The starting design is a nanobody of 119 residues, modelled against the small ribosomal subunit protein bS16 from Actinomycetota. Every structure and every effect on binding described here is predicted by computation, not measured.

Target sequence: MSVKLRLARVGKTKQPHYRVVAADTKKARNGEFLDIVGTYRPLENPSDFVIDNSKVLRWLNSGALPTERVRKLLEVNGLWGEFIATKTPKKKK

Starting design: QVKLQESGGGLVQPGGSLRLSCASSVPLSSFSLMGWYRQAPGKQRELVAGIFSEGATFYADSVKGRFTISRDDAKNTVFLQMNSLTTEDTAVYYCNALVESRYGSTDYWGQGTQVTVSS

Predicted structure:
Amino acid sequence: MSVKLRLARVGKTKQPHYRVVAADTKKARNGEFLDIVGTYRPLENPSDFVIDNSKVLRWLNSGALPTERVRKLLEVNGLWGEFIATKTPKKKK
Amino acid sequence: QVKLQESGGGLVQPGGSLRLSCASSVPLSSFSLMGWYRQAPGKQRELVAGIFSEGATFYADSVKGRFTISRDDAKNTVFLQMNSLTTEDTAVYYCNALVESRYGSTDYWGQGTQVTVSS
């Protein structure tokens, strides 16, 4: 199973907002989602990006790949850096 | 060939303001997003603000409410307005642009502009 973390538009055309979703890449054309992990509201002031960190980390650790847009949003809020740090084993005493 | 040229860096006192500009050699519509990174001495480069091609913006928590990213498509230029600066904002600021295609993605970087916040 190949899973993508992507933005799904849900708002009106002139007031777009998005859900951050986990979706099976084989079924993405159906509009079906496996999970909803957050919201992104770019027209708020300041813009609003809210995610469930534990859900997102579980999907990432299971091999889900974010789109570049989602990756940048995760990078700017620090969660992408946290995930990358967990993939780089460190020697501990 | 994509070229990005930053300008507007310099020395400013704490509490002050500075506006960075990033001029692109190609229309901004060529990019799926543009953004500003910064790197302070001894620290990793961090993304501080970005703007998608349709105009949606995002910011790091450390700069929200103080920094504003904007774009002027007619001038092929992206701006970063930085207000209420503190010494922790001292860094080299880099303009970044992302091109996405069905074959992958490519980042383009400017050479960076120094911002120094010091009394």

Numbering runs sequentially along each chain, not by an antibody scheme. The binder sits against a target helix and the strand and loop beside it. On the helix, target K72 lies against binder L33 of CDR1 and hydrogen-bonds to framework Y37, while framework L47 covers target K72, E75 and V76. From the binder's CDR3, L98 and E100 rest on target E68.

CDR2 supplies the rest. Its F52 lies against target Y40 and R69, its E54 forms a salt bridge with that arginine, and its F58 covers target L73 and V76. Binder A56 meets target P42, and binder T57 makes backbone hydrogen bonds with target Y40 and S47. Each trial edits the working design, meaning the best so far, and is compared with it.

## Trial 1: Y59M and L98F

With Y59M in CDR2 and L98F in CDR3, the nanobody scores far below the working design. Binder Y59 originally grazes target S47 and V76, and binder L98 rests on target E68. The variant has no reliable placement, so its contacts cannot be read. A rigid ring may fit poorly beside the glutamate, but either edit could be responsible, and neither is kept.

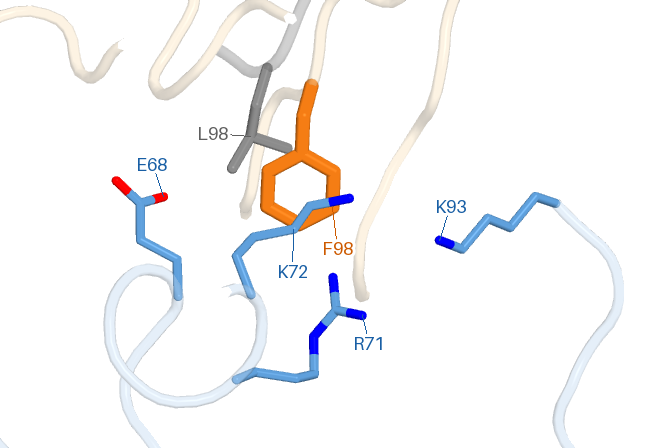
L98F near target E68, R71, K72 and K93, with the old side chain gray, the new one orange and target residues blue. These views use one predicted model apiece and draw its polar contacts as dashes; the discussion ignores those that don't recur across predictions.

## Trial 2: L33Y

L33Y in CDR1 makes binding far less likely, by the model. The leucine lies against target K72, whose long hydrocarbon stem suits an aliphatic partner. With tyrosine the complex becomes uncertain, suggesting too little room for a large ring. Leucine stays.

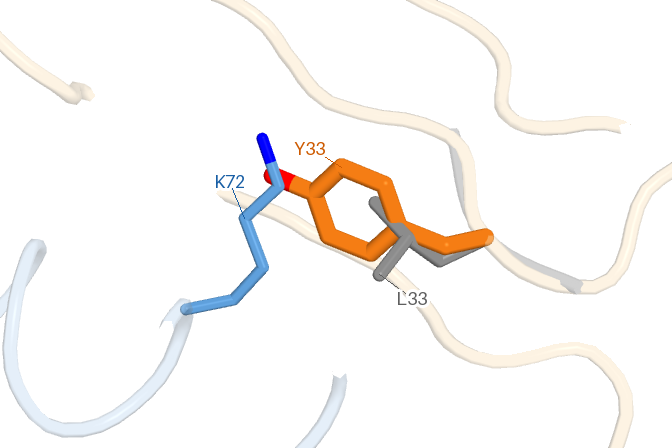
L33Y overlaid on the earlier pose, beside target K72.

## Trial 3: S53E

S53E in CDR2 scores about level with the working design and is not adopted. The serine only brushes target R69. A glutamate could in principle pair with that arginine, but this one finds no lasting partner on the target. Placing opposite charges near each other does not guarantee a salt bridge.

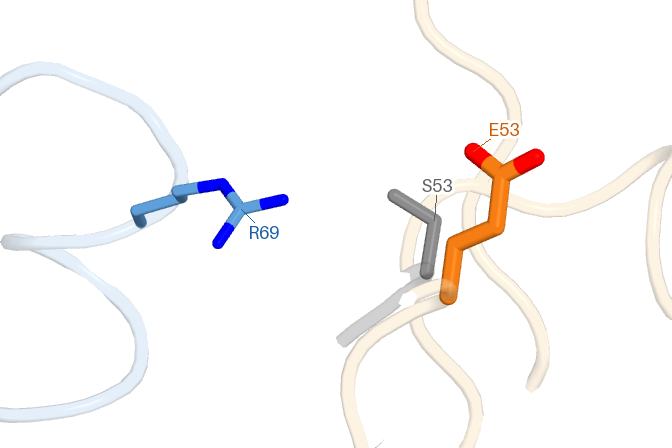
S53E beside target R69.

## Trial 4: S32Y

The CDR1 variant S32Y is predicted to bind more weakly. The serine has no persistent contact, whereas the tyrosine lies against target L65 and W80 and hydrogen-bonds to the backbone of target P66. However, the binder now sits differently, so these contacts are not simply added to the old interface. The new arrangement appears less favorable overall, and the edit is dropped.

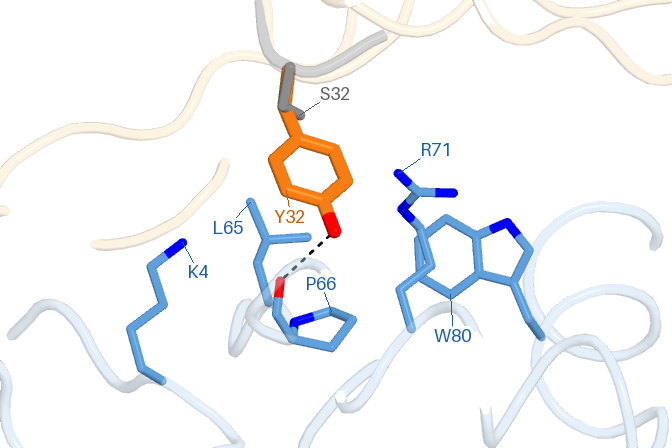
S32Y with the old binder overlaid on the new pose, near target L65, P66 and W80.

## Trial 5: F52Q

F52Q in CDR2 scores far below the working design. Phenylalanine offers a flat, nonpolar face to target Y40 and R69, good company for an aromatic ring and an arginine. Glutamine is polar and flexible, and the model cannot place this variant with confidence. Loss of the ring's packing is a plausible cause, and phenylalanine is retained.

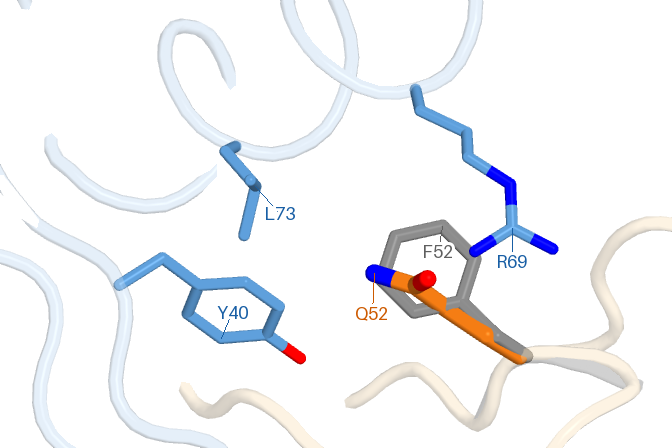
F52Q overlaid on the earlier pose, with target Y40, R69 and L73.

## Trial 6: E100D

With E100D in CDR3, the design is much less likely to bind, by the model. The glutamate rests against target E68 despite their like charges, and the aspartate variant yields no dependable complex. Since the edit keeps the charge and removes one methylene group, reach or loop shape may matter here. It is discarded.

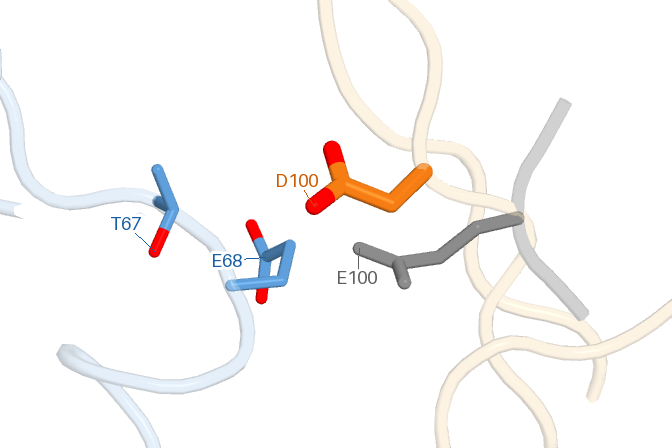
E100D near target T67 and E68.

## Trial 7: D107Q

D107Q in CDR3 is predicted to bind far more weakly and is set aside. The aspartate makes only glancing contact with target K72, yet without it the binder's position is uncertain. Charges attract without close packing, so the neutral, longer glutamine may give up a useful pull on the lysine.

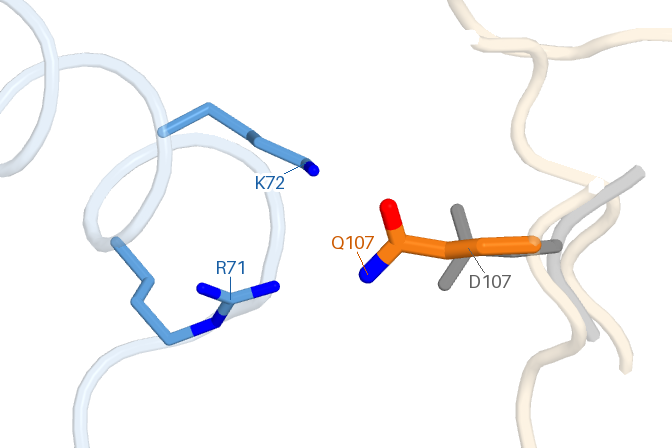
D107Q near target R71 and K72.

## Trial 8: S53W

S53W puts the variant far below the working design. A small CDR2 serine at the edge of target R69 becomes the bulkiest side chain, and no convincing binding arrangement emerges. Glutamate is tolerated here, so serine itself seems dispensable. More likely the rigid indole crowds the site or disturbs the loop. The edit is not kept.

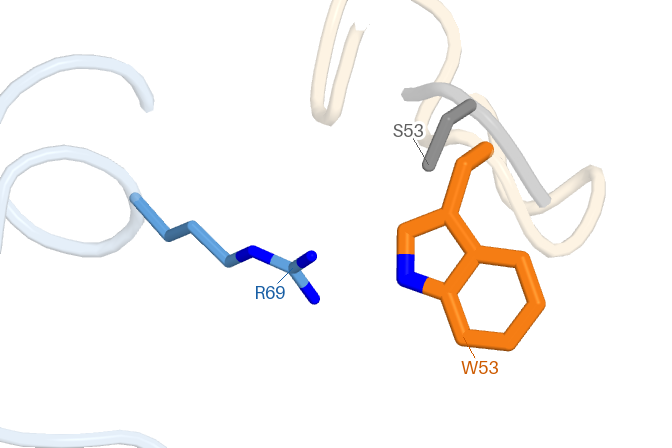
S53W beside target R69.

## Trial 9: A56I

A56I in CDR2 leaves predicted binding essentially unchanged. Alanine touches target P42, and isoleucine extends that contact to target Y18 and Y40. There is evidently room for a branched hydrophobic group, but covering more of this aromatic patch brings no clear benefit. The working design keeps alanine.

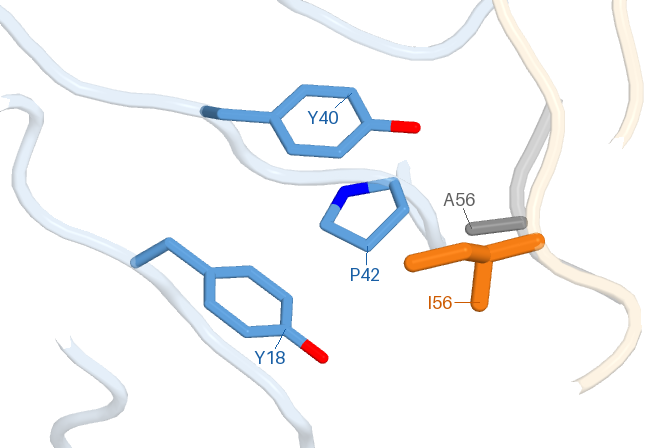
A56I with target Y18, Y40 and P42.

## Trial 10: E100N

E100N scores far below the working design and is dropped. The CDR3 glutamate that rests on target E68 becomes shorter and neutral, and the complex is no longer well defined. Any relief of charge repulsion is apparently outweighed. Aspartate and asparagine share their shorter length, which supports the idea that reach matters.

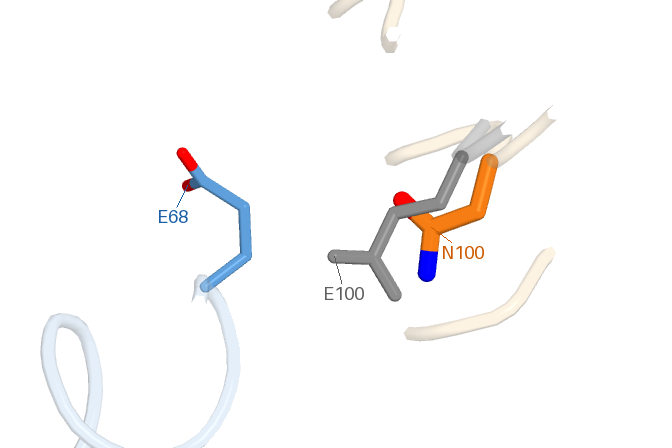
E100N overlaid on the earlier pose, beside target E68.

## Trial 11: S32H

By the model, S32H in CDR1 is far less likely to bind. The serine has no regular target partner to lose, and the histidine variant cannot be placed reliably, so contacts do not explain the result. Together with S32Y, it suggests that rings are unwelcome here. Serine remains.

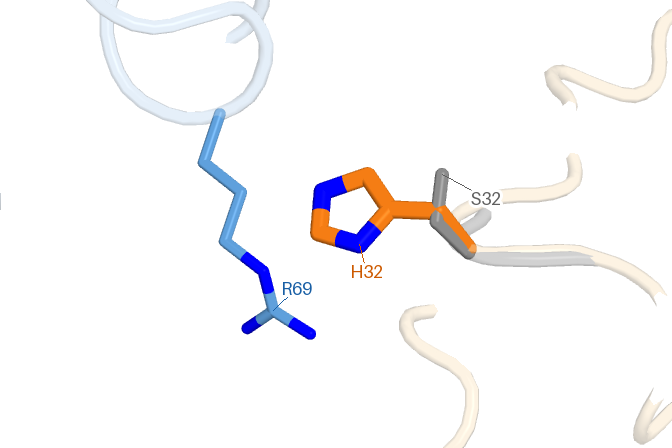
S32H overlaid on the earlier pose, near target R69.

## Trial 12: Y59W

Y59W in CDR2 is predicted to bind much more weakly. Tyrosine only skims target S47 and V76, and tryptophan leaves the binding geometry unresolved. Such light contacts hardly account for the loss, although the larger ring might disturb the binder's neighboring T57 and F58. The edit is rejected.

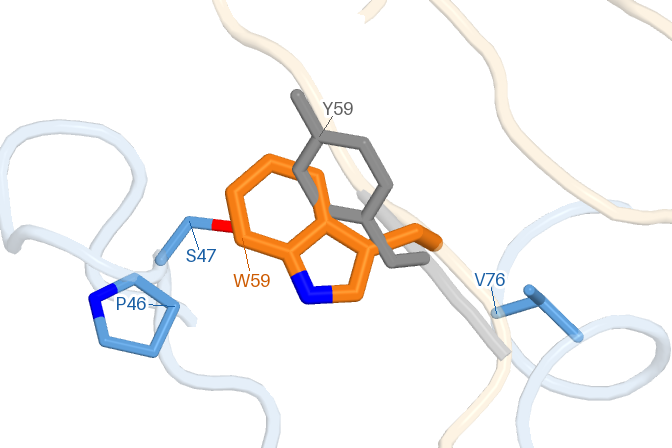
Y59W near target P46, S47 and V76.

## Trial 13: F52L and L98D

Together, F52L and L98D score far below the working design, and neither is carried forward. The first removes the binder's ring from target Y40 and R69. The second puts a negative charge where leucine meets target E68. Poorer packing and repulsion are both reasonable guesses, but there is no trustworthy structure, and the paired edits cannot be separated.

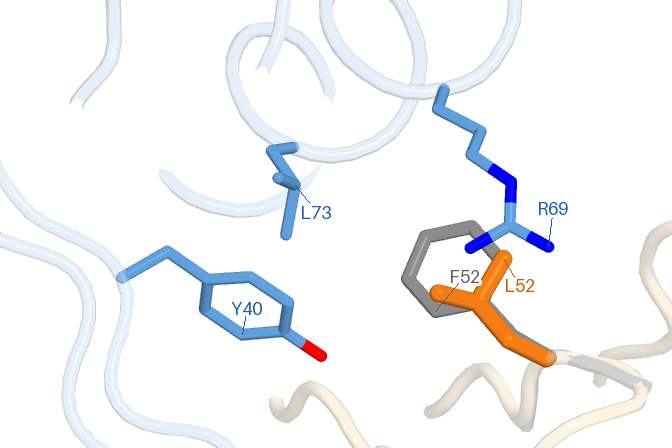
F52L overlaid on the earlier pose, with target Y40, R69 and L73.

## Trial 14: Y59S and L98I

Y59S with L98I makes binding far less likely, by the model. Serine removes the ring near target S47 and V76, while isoleucine moves the branch point of the side chain facing target E68. The variant's contacts are uncertain, and although the second edit looks milder, nothing isolates it. Both are dropped.

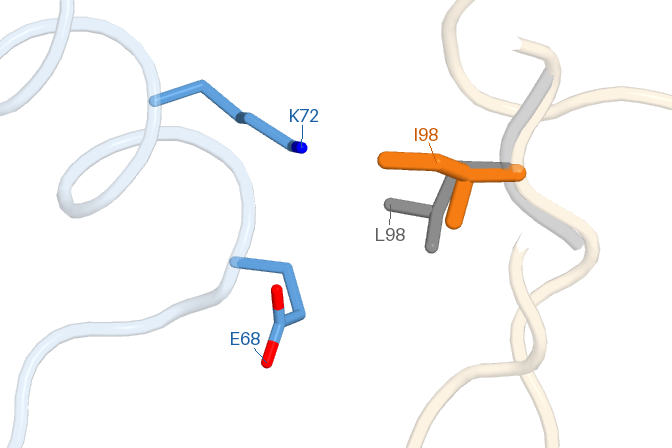
L98I overlaid on the earlier pose, near target E68 and K72.

## Trial 15: F52K and Y59N

The CDR2 pair F52K and Y59N is predicted to bind far more weakly. The binder loses the ring against target Y40 and R69 as well as the ring skirting target S47 and V76, and finds no clear position. Lysine might also repel the target arginine, though its share of the loss is unknown. The working design is unchanged.

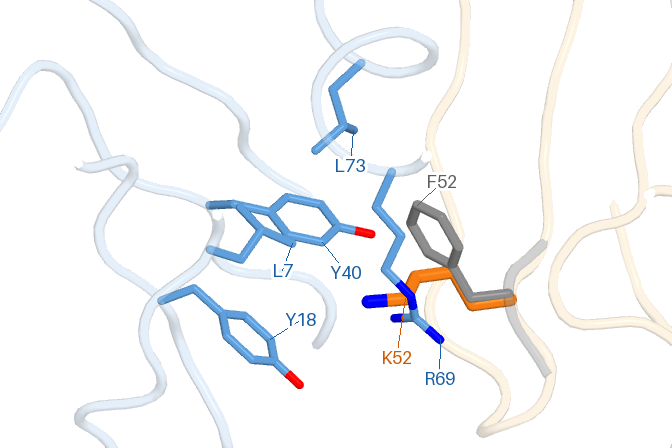
F52K overlaid on the earlier pose, with target Y18, Y40, R69 and L73.

## Trial 16: F52E and N96W

Combining F52E in CDR2 with N96W in CDR3 scores far below the working design. Glutamate could complement target R69, but it gives up the aromatic contact with target Y40. Tryptophan adds bulk where asparagine just reaches target K72. No credible complex shows what either new residue does, and neither is kept.

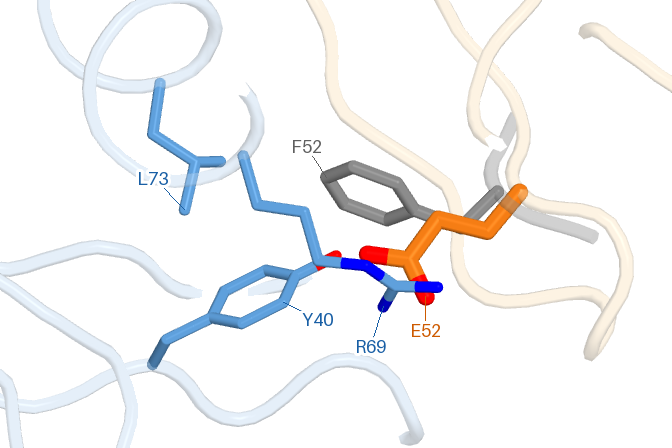
F52E overlaid on the earlier pose, with target Y40, R69 and L73.

## Trial 17: L33I and A56P

With L33I in CDR1 and A56P in CDR2, the nanobody is predicted to bind far more tightly. Where leucine meets only target K72, isoleucine also lies against target E68 and R69. Proline keeps the contact with target P42 and adds target Y40. Elsewhere, binder F58 now reaches target K72, and binder S105 meets target E68.

Isoleucine branches close to the backbone and may fit the stems of the helix's charged residues better, while proline may stiffen CDR2. The credit cannot be divided between them. Both edits enter the working design.

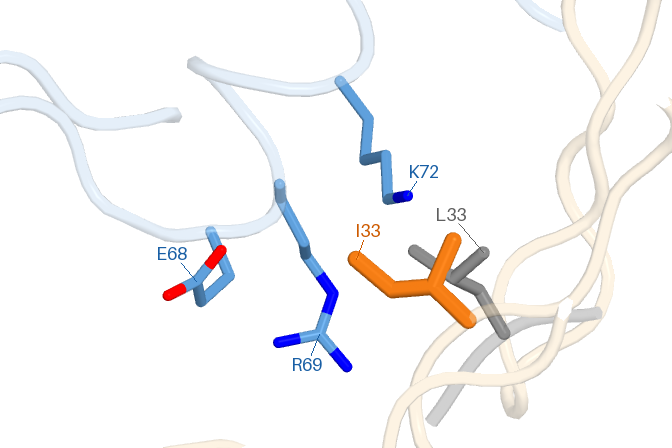
L33I with target E68, R69 and K72.

## Trial 18: P56N

P56N scores above the new working design and is carried forward. Proline touches target Y40 and P42, whereas asparagine keeps only the latter, so the contacts do not explain the gain. Asparagine often suits turns and may let CDR2 adopt a more comfortable shape. Proline is therefore not needed for the advantage over the starting design.

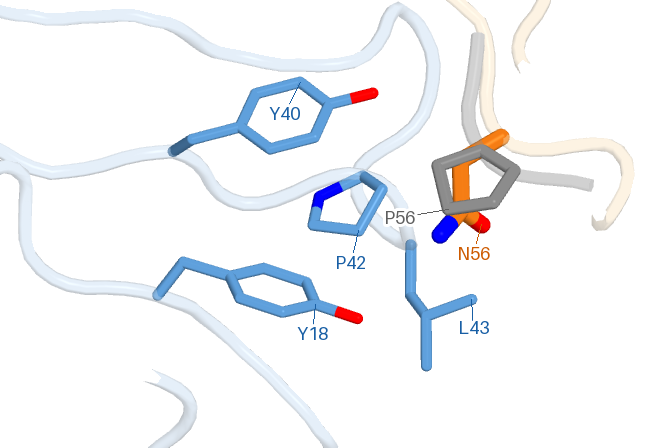
P56N near target Y18, Y40, P42 and L43.

## Trial 19: N56W and F58I

N56W with F58I, both in CDR2, is predicted to bind far more weakly. Tryptophan spreads from target P42 onto target P16 and Y18. Isoleucine keeps phenylalanine's contacts with target K72, L73 and V76 and adds target Y40, but binder F52 loses its contact with target L73. Wider coverage may come at the cost of a snug fit on the helix. Either edit could be the cause, and both are discarded.

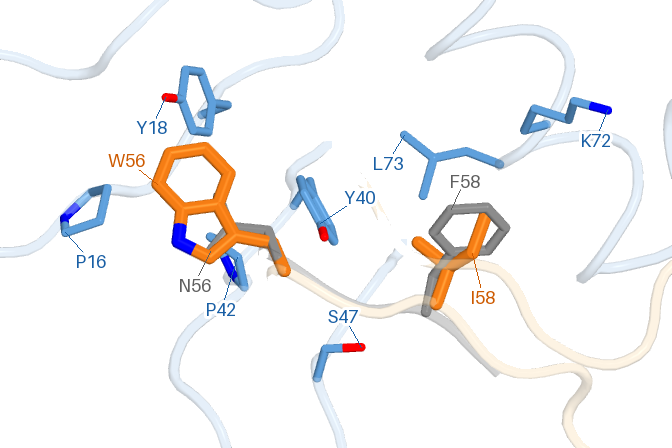
N56W and F58I with target P16, Y18, Y40, P42, K72 and L73.

## The final design

The best design overall comes from trial 18. It differs from the start by L33I and A56N, scores far above it, and has a confidently predicted interface.

Final design: QVKLQESGGGLVQPGGSLRLSCASSVPLSSFSIMGWYRQAPGKQRELVAGIFSEGNTFYADSVKGRFTISRDDAKNTVFLQMNSLTTEDTAVYYCNALVESRYGSTDYWGQGTQVTVSS

Several unedited residues have firmer roles in this model. Binder N96 hydrogen-bonds to target K72, and binder D107 forms a salt bridge with the same lysine. Binder Y37 adds a hydrogen bond to target E75, binder S105 makes one to target E68, and the binder's framework K64 rests on target P46.

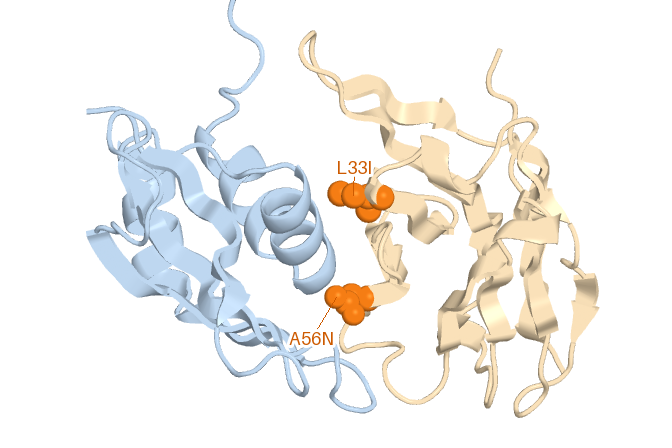
The final complex, with the target pale blue, the binder pale orange and side chains that differ from the start as orange spheres.

## What this target wants

The predictions favor a binder that fits closely around the target helix from E68 to V76. Target K72 is central, with binder I33, L47 and F58 providing nonpolar packing and binder Y37, N96 and D107 providing polar partners. Beside target R69, the favored arrangement has an aromatic ring at binder position 52 and an acid at 54, while binder T57 holds the neighboring strand and loop through backbone hydrogen bonds. Some of these roles, including those of binder Y37, L47, E54 and T57, rest on modelled contacts alone.

Among the binder residues compared, the predictions favor isoleucine at 33 together with asparagine at 56, the full length of glutamate at 100, and aspartate at 107. They disfavor rings at 32 and 33, tryptophan at 53 or 59, and glutamine at 52. Binder F58, N96 and L98 are best left in place, though they are edited only in pairs. Across this surface, the model tends to favor a close fit over added bulk, even when the bulk touches more of the target.